The surface this binder covers is mostly helical and rich in aromatic residues: tryptophans and tyrosines set among leucines, with a few charged and polar side chains around them and a flexible N-terminal stretch alongside. The target is a bacterial helix-turn-helix transcriptional regulator, a class of protein that typically binds DNA. The binder is a minibinder of 94 residues, and it meets this surface mainly with its third and fourth helices. Every structure and every outcome described here is computed; nothing has been measured.

Target sequence: MFFFAITELIPSHYSLSKKEFSRKEHLCWQFWELVIKHSHQHRDVAYYANSLSITPFYLSQLTKQYFNDVPKTLINRQVILKIKALLTHTTLSVNEIAIKLHFDDPSYLCRYFKRETDCSLSGYRQQYQRQ

Starting binder sequence: MSLEELIRRYVEESLEAIKRGDEEELRRKHAEFLEKFRDVPLEEVEQILERAQQIAMQVMSPQRPLVFMYSLGEEYIKFLGARFRRAQAAGGAQ

This is the structural model for those sequences.
Amino acid sequence: MFFFAITELIPSHYSLSKKEFSRKEHLCWQFWELVIKHSHQHRDVAYYANSLSITPFYLSQLTKQYFNDVPKTLINRQVILKIKALLTHTTLSVNEIAIKLHFDDPSYLCRYFKRETDCSLSGYRQQYQRQ
Amino acid sequence: MSLEELIRRYVEESLEAIKRGDEEELRRKHAEFLEKFRDVPLEEVEQILERAQQIAMQVMSPQRPLVFMYSLGEEYIKFLGARFRRAQAAGGAQ
């Protein structure tokens, strides 16, 4: 499940595949399932496009059509949710979060989170600890 | 009402909020739903949320299930934070 995948890293057992989906819709939901499962480790669009055996350009067209957003934005949003969950559900240090989510180093994790949320990791955690 | 009926009603009401573009109502629906499970083991809560996502994918248009899932994720973070703080106040593990 997409929230348990952070804490236990357990893949979802449910498939989004239904015959009532068009082939394009099916690819979009397969992309989303892969993002839920792998965004803690793979943040690049090429990884997901390759996993689906399509080009990054075609993937971008699909997600714009069906999700109104580009793949990079969808991936980043999910990664940010996973970081926020760890900040609020655990006492893991910045270094431990960087290791758990496969960031090269804690400084990169800090810049990534600040860029995407306009908030520091410690500031975000402090806000939730005072509630 | 059964758990299945409760989940289905929640998803359908959330869809109506999405159709109206009412973000505050949608967040409130998520919060009210999660509150029903405040003391339920986290594994079971996540199974319930997984079922809600399956229903959302079946009953909503392609764009709307993603709207539902992201807004639920944001409220779930608040739910997790509240559980963590309650566990710390009771002297629980971190």

At the start, the binder's fourth helix does most of the work. Its L66, M69 and Y70 lie against the target's W32, while I77, L80 and F84 continue along the target's L81, K84 and H89. R85 holds the target's C-terminal end through hydrogen bonds to its backbone. Mutations are tried on the running best, which changes only when a mutant is predicted to bind better.

The first mutant carries I18V and M69Y. I18, on helix 1, has no steady contact with the target; M69, mid-helix 4, sits against the target's W29 and W32. Once I18V and M69Y are made, the binder is predicted to grip the target more tightly than the running best does, so this mutant becomes the running best. V18 still touches nothing steadily. Y69 reaches F4, W32, I36 and Q78 on the target and hydrogen-bonds to Q78. A likely reason is that tyrosine offers both an aromatic ring and a polar hydroxyl to a patch that has partners for each.

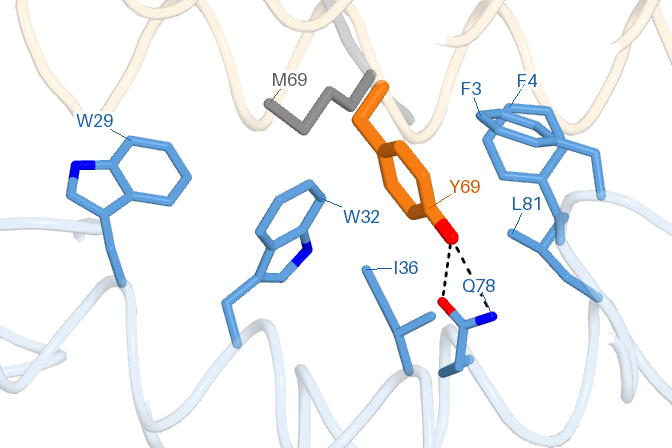
M69Y on the binder, with the old side chain in gray, the new one in orange and the target's residues, including W32, I36 and Q78, in blue. The close-ups each come from a single predicted structure, whose polar contacts are dashed; only those that persist from model to model count as bonds in the text.

Next come Q58Y and Y70T. The binder's Q58, on helix 3, only grazes the target's K19, while Y70 lies against R77 and L81 and hydrogen-bonds to the backbone of L74. With Q58Y and Y70T, the overall complex seems more loosely bound in the model, and the running best stays. Y58 finds the target's Y14, but T70 keeps only R77, and the whole pose shifts. The smaller threonine probably fills less of this site, though the two mutations aren't separated.

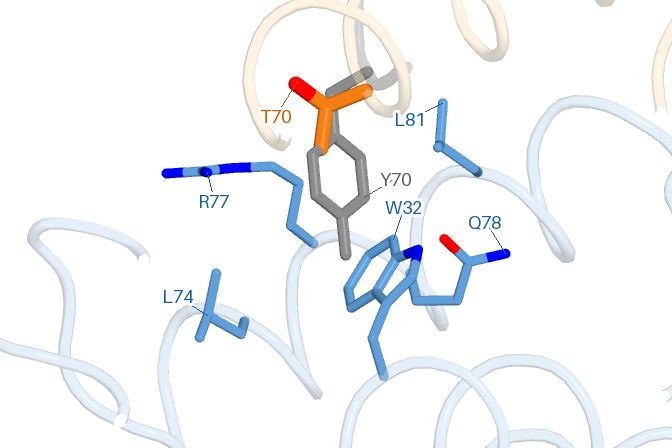
Y70T on the binder, near the target's W32, L74, R77 and L81.

The following mutant pairs E74L with K78E, both on helix 4. E74 forms a salt bridge with the target's K84 and also touches L81; K78 rests on Y128. What E74L and K78E do together, basically, is reduce predicted binding by a large margin, so the running best is unchanged. The model finds no placement it trusts for this mutant, so there are no new contacts to interpret. Giving up E74's charge pairing with K84 is a plausible part of the loss.

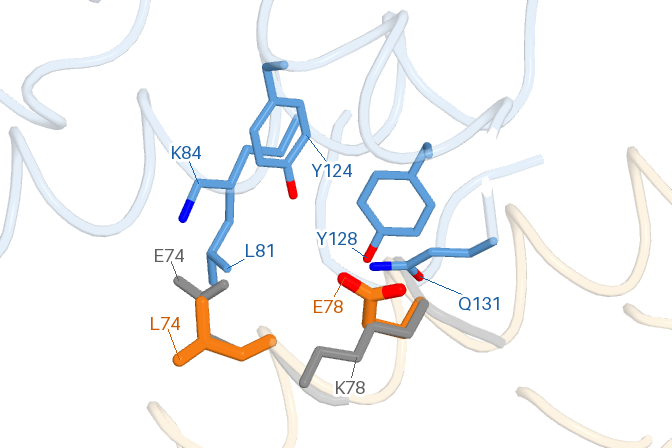
E74L and K78E laid onto the earlier design's pose, near the target's L81, K84 and Y128.

P62Q and Q63M change the beginning of helix 4. P62 nestles among the target's E25, W29, Y66 and F67, and Q63 touches F67. For the P62Q and Q63M variant, the predicted binding affinity declines sharply, and the running best carries on as before. Again the model can't place the complex reliably, so the contacts don't show why. One possibility is that polar Q62 suits the mainly aromatic surroundings less well than proline.

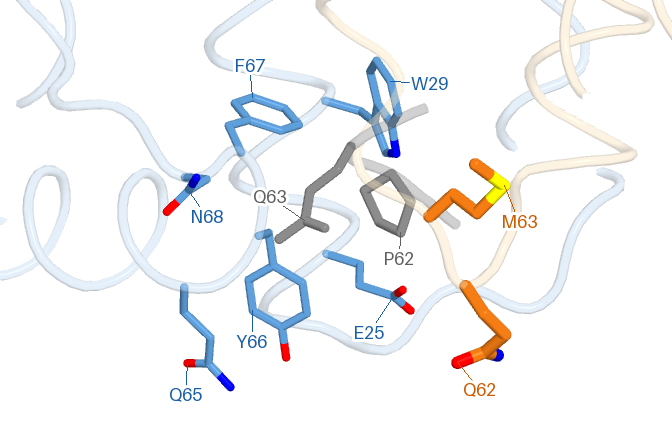
P62Q and Q63M laid onto the earlier design's pose, near the target's E25, W29, Y66 and F67.

S14A and G73S are next. S14, on helix 1, has no steady contact with the target, and G73, on helix 4, only brushes F4 and L81. The predicted binding change for S14A and G73S is an increase, and a large one; this mutant becomes the running best. A14 remains without a steady contact, while S73 settles against the target's F3 and L81. The added side chain at 73 may help, but the contacts don't account for so large a gain, especially as Y70 loses its hydrogen bond to the backbone of L74.

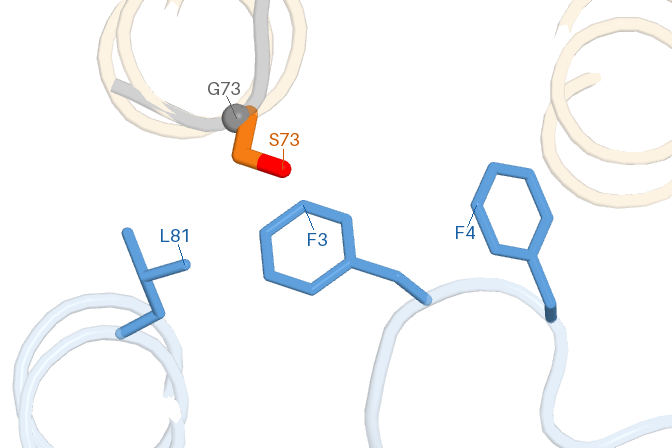
G73S on the binder, near the target's F3, F4 and L81.

K78Y and R85E both fall late in helix 4. K78 lies on the target's Y128; R85 touches Q129 and hydrogen-bonds to the backbone of Y128 and Q131. Once K78Y and R85E are made, the binder is expected to grip the target more loosely than the running best does, so neither is kept. Y78 still rests on Y128 and adds a hydrogen bond to it, but E85 keeps only Q129. The lost backbone hydrogen bonds are a likely cause.

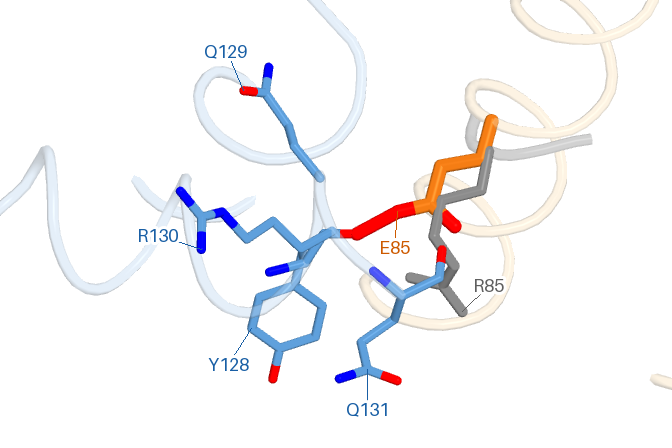
R85E on the binder, near the target's Y128, Q129, R130 and Q131.

Another mutant brings V59E and Y69V. V59, on helix 3, has no steady contact, whereas Y69 touches the target's F2, W32, I36 and Q78, with a hydrogen bond to Q78. With V59E and Y69V, the overall complex seems much more loosely bound by prediction, and the running best stands. E59 still makes no steady contact, and V69 just grazes W32. Valine is smaller and has no ring, which probably leaves much of this patch uncovered.

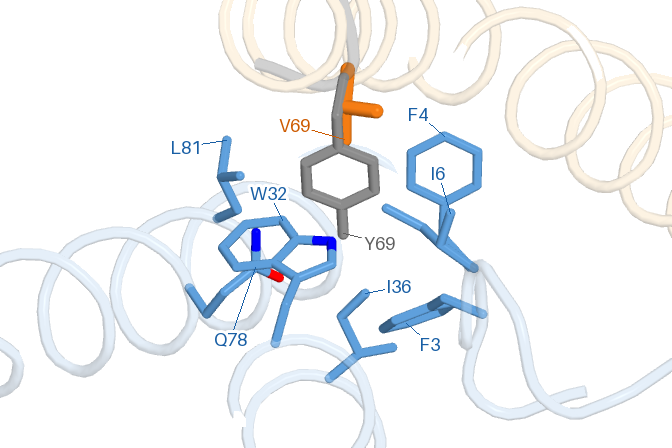
Y69V on the binder, near the target's W32, I36 and Q78.

Y69M and Y70D alter two neighbors. Y69 has the contacts just described, and Y70 lies against the target's R77 and L81. What Y69M and Y70D do, basically, is reduce predicted binding, and the running best remains. M69 touches W29 and W32 but loses I36 and Q78; D70 forms a salt bridge with R77 but leaves L81. The pose shifts too. The new charge pair apparently doesn't make up for the two lost aromatic rings.

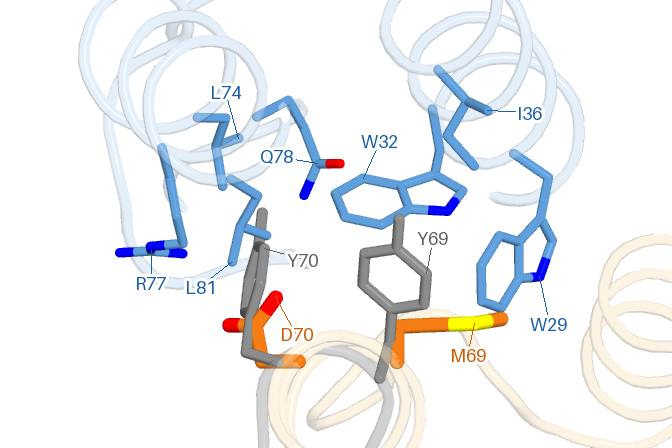
Y69M and Y70D on the binder, near the target's W29, W32, R77 and Q78.

Y70E comes with L80M. Y70 again starts against the target's R77 and L81, and L80 against H89. For the Y70E and L80M variant, the predicted binding affinity declines, so the running best is kept. E70 gains a salt bridge with R77 and touches W32, while M80 holds H89 and adds A85. Contacts at both positions look respectable, so the loss isn't obvious from them; E70 does give up L81, a greasy partner that a charged side chain suits poorly.

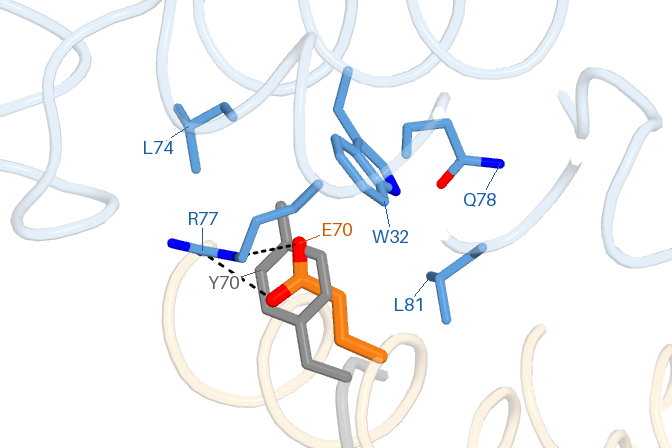
Y70E on the binder, near the target's W32, R77 and L81.

Q58M and Y69F follow. Q58 barely meets the target's S17 and K19; Y69 touches F2, W32, I36 and Q78 and hydrogen-bonds to Q78. The predicted binding change for Q58M and Y69F is none to speak of, and the running best stays. M58 now rests on Y14, while F69 keeps W32 but loses the hydrogen bond. Phenylalanine retains the aromatic ring, which may be why the loss of the hydroxyl costs so little here.

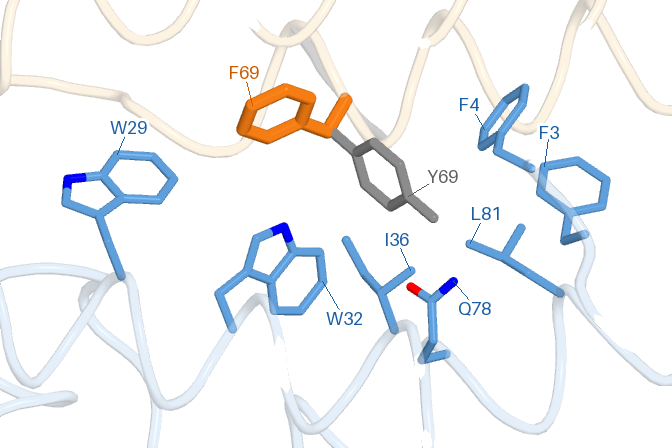
Y69F on the binder, near the target's W32, I36 and Q78.

K78H and F84L are made together on helix 4. K78 lies on the target's Y128, and F84 spans H89, T90 and T91. Once K78H and F84L are made, the binder is predicted to grip the target about as tightly as the running best does, so the latter is retained. H78 keeps Y128 and hydrogen-bonds to Y124; L84 keeps only H89. The pose shifts, and Y70 regains its hydrogen bond to the backbone of L74. Such gains may offset the smaller reach of leucine.

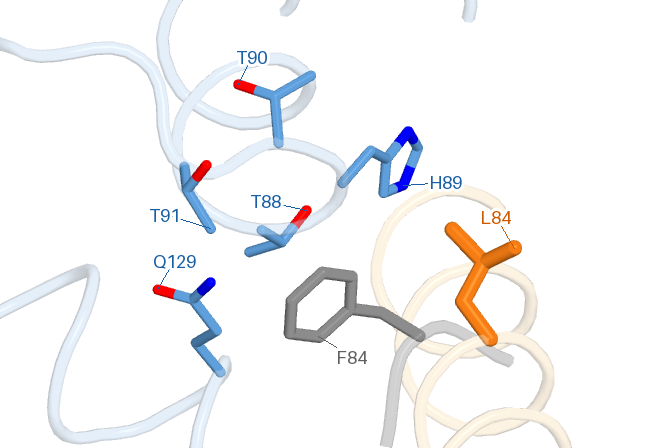
F84L on the binder, near the target's H89, T90 and T91.

M57R and P65R put two positive charges by the target's W29, which both M57, on helix 3, and P65, on helix 4, touch beforehand. With M57R and P65R, the overall complex seems more loosely bound in the prediction, and the running best is unchanged. R57 forms a salt bridge with E33, and R65 forms one with E25 while staying on W29. Two new charge pairs thus come with weaker predicted binding, perhaps because burying charge beside an aromatic surface has its own cost.

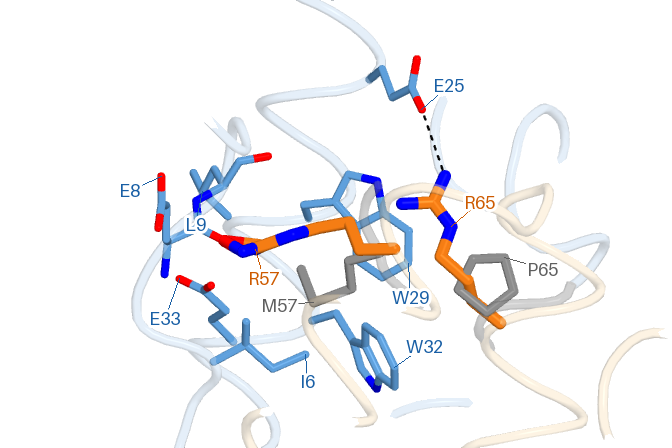
M57R and P65R on the binder, near the target's E25, W29 and E33.

K78E returns, now with G81R. K78 rests on the target's Y128; G81 only skims T88 and Y128. What K78E and G81R do, basically, is reduce predicted binding, leaving the running best in place. R81 lies properly against T88 and Y128, but E78 scarcely meets Y128. The extra contact from arginine evidently isn't enough, and the weakened contact at 78 may contribute.

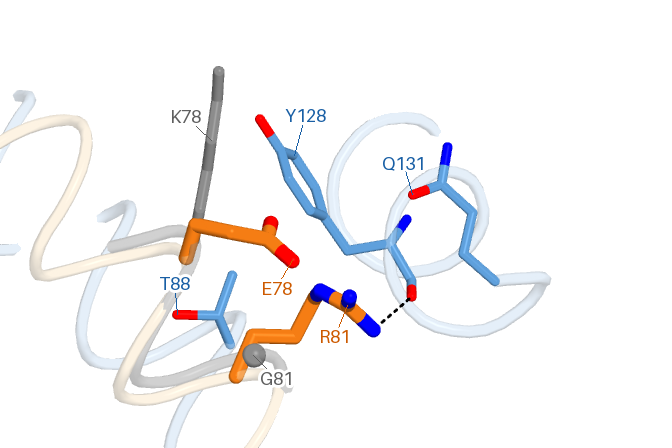
K78E and G81R on the binder, near the target's T88, Y128 and Q131.

V59A and Y69H revisit two positions. V59 has no steady contact, and Y69 holds the target's F2, W32, I36 and Q78, hydrogen bond included. For the V59A and Y69H variant, the predicted binding affinity holds steady, so the running best remains. A59 is still out of steady contact. H69 keeps F2, W32 and the hydrogen bond to Q78, losing only I36. Histidine is both aromatic and polar, which plausibly lets it stand in for tyrosine.

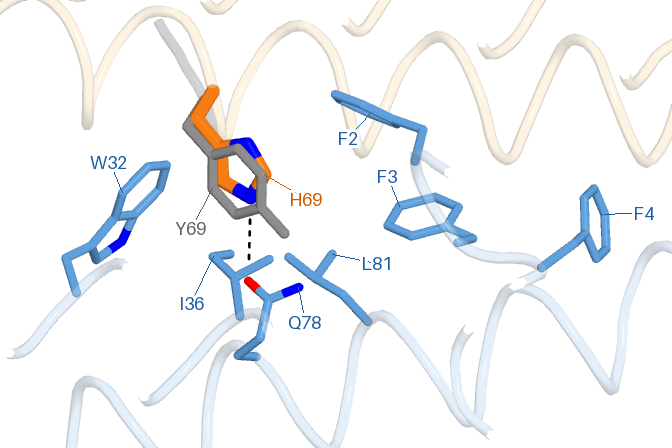
Y69H on the binder, near the target's F2, W32, I36 and Q78.

L49Y and R85N come next. L49, on helix 3, has no steady contact, and R85 touches the target's Q129 and hydrogen-bonds to the backbone of Y128 and Q131. The predicted binding change for L49Y and R85N is a decrease, and the running best is kept. Y49 reaches F2, while Y76 elsewhere loses F3. N85 keeps Q129 and the bond to Y128's backbone but not the one to Q131. Asparagine is shorter than arginine, which may explain that loss.

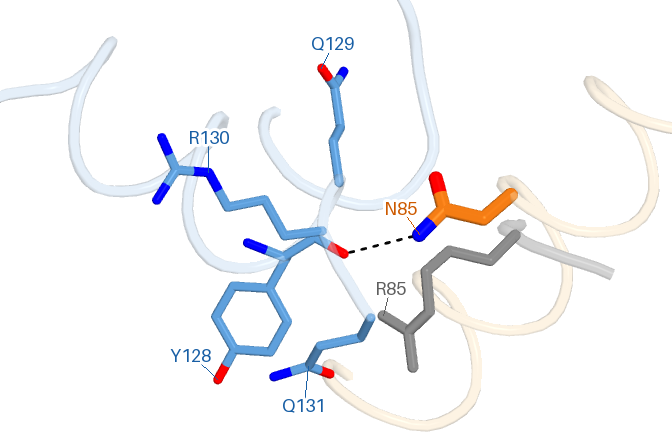
R85N on the binder, near the target's Y128, Q129 and Q131.

L66E is paired with K78N. L66 sits between the target's W32 and F67, and K78 on Y128. Once L66E and K78N are made, the binder is expected to grip the target more loosely than the running best does, so the running best stays. E66 still touches W32 and F67, and N78 hydrogen-bonds to Y128 through its own backbone. The contact list hardly changes at 66, but a negative charge is a poor match for two aromatic neighbors.

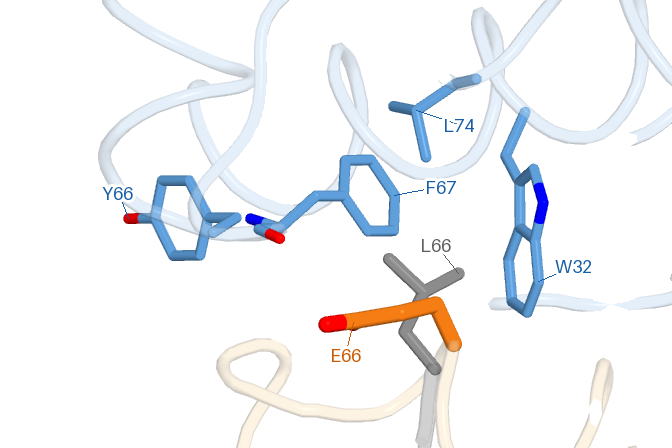
L66E on the binder, near the target's W32, Y66 and F67.

E50L and L66G follow. E50, on helix 3, brushes the target's I6, T7 and L9; L66 again lies on W32 and F67. With E50L and L66G, the overall complex seems more loosely bound, as modelled, and the running best holds its place. L50 barely meets T7, and G66 barely meets W32. Glycine has no side chain to fill the space, a likely contributor, though E50L could matter too.

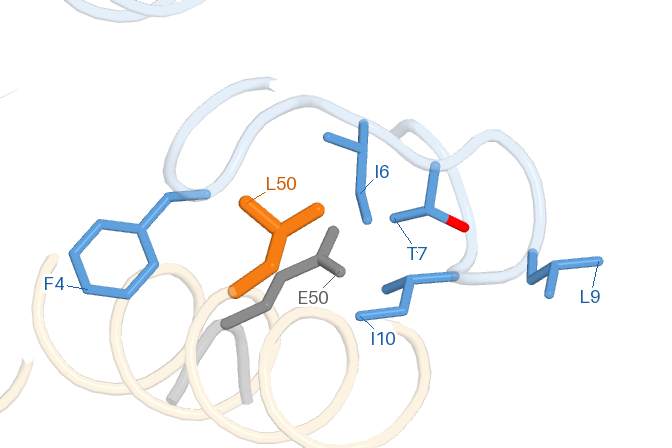
E50L on the binder, near the target's I6, T7 and L9.

P65F and S73W enlarge two helix 4 positions. P65 touches the target's W29, and S73 lies on F3 and L81. What P65F and S73W do, basically, is boost predicted binding, so this mutant becomes the running best. F65 covers W29 and W32; W73 covers L81 and A85. E50 also gains A5, though K78 loses Y128. Larger aromatic side chains probably bury more of this greasy surface, but the two contributions can't be told apart.

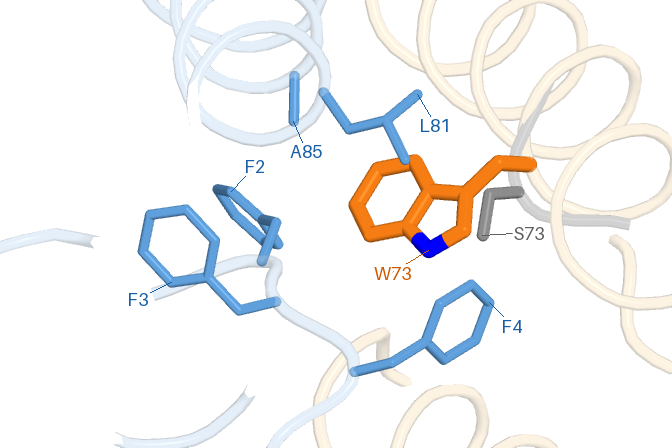
S73W on the binder, near the target's F3, L81 and A85.

Q63K and Y69M are made on that design. Q63 touches the target's F67 and N68 and shares a backbone-to-backbone hydrogen bond with Y66; Y69 holds W32, I36 and Q78, with a hydrogen bond to Q78. For the Q63K and Y69M variant, the predicted binding affinity declines steeply, and the running best is unchanged. K63 keeps the backbone bond and N68 but loses F67. M69 has no steady contact at all, and W73 moves onto W32, I36 and Q78, leaving A85. Loss of the ring at 69 is a probable factor.

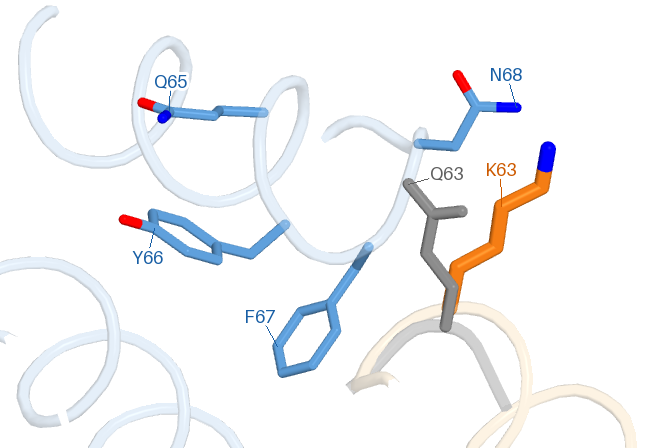
Q63K on the binder, near the target's Y66, F67 and N68.

The overall best is therefore the mutant that adds P65F and S73W to the earlier I18V, M69Y, S14A and G73S. It is predicted to bind far more tightly than the starting design, with a confidently modelled interface.

Final binder sequence: MSLEELIRRYVEEALEAVKRGDEEELRRKHAEFLEKFRDVPLEEVEQILERAQQIAMQVMSPQRFLVFYYSLWEEYIKFLGARFRRAQAAGGAQ

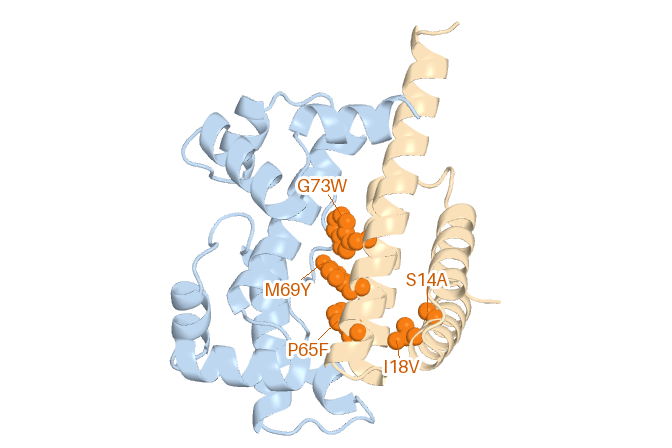
The whole final complex, with the target in pale blue, the binder in pale orange and the side chains that differ from the start as orange spheres.

Taken together, the predictions favor a binder that lays a mostly greasy, aromatic helix along the target's W29, W32, I36 and L81. Position 69 wants an aromatic ring: tyrosine serves well, and phenylalanine and histidine do about as well in their pairs, while every mutant that puts methionine or valine there in tyrosine's place fares worse. Position 70 favors tyrosine over threonine, aspartate or glutamate, even when the acids pair with R77. At 66, leucine looks better than glutamate or glycine.

Bulk appears to help at 73, where serine and then tryptophan each arrive with a gain, and phenylalanine at 65 arrives with the second. Each came with a partner mutation, so its own share is unknown. At the far end, R85 is worth keeping for its hydrogen bonds to the target's backbone, since glutamate and asparagine both accompany losses. P62 and Q63 are also safer left alone, though they are tested only in pairs. Position 78 is less clear: histidine is tolerated alongside F84L, while glutamate, tyrosine and asparagine appear only in weaker mutants.

What to avoid, on these predictions, is trading greasy or aromatic contact for charge. New salt bridges to E25, E33 or R77 form readily in the models, yet none comes with a predicted gain.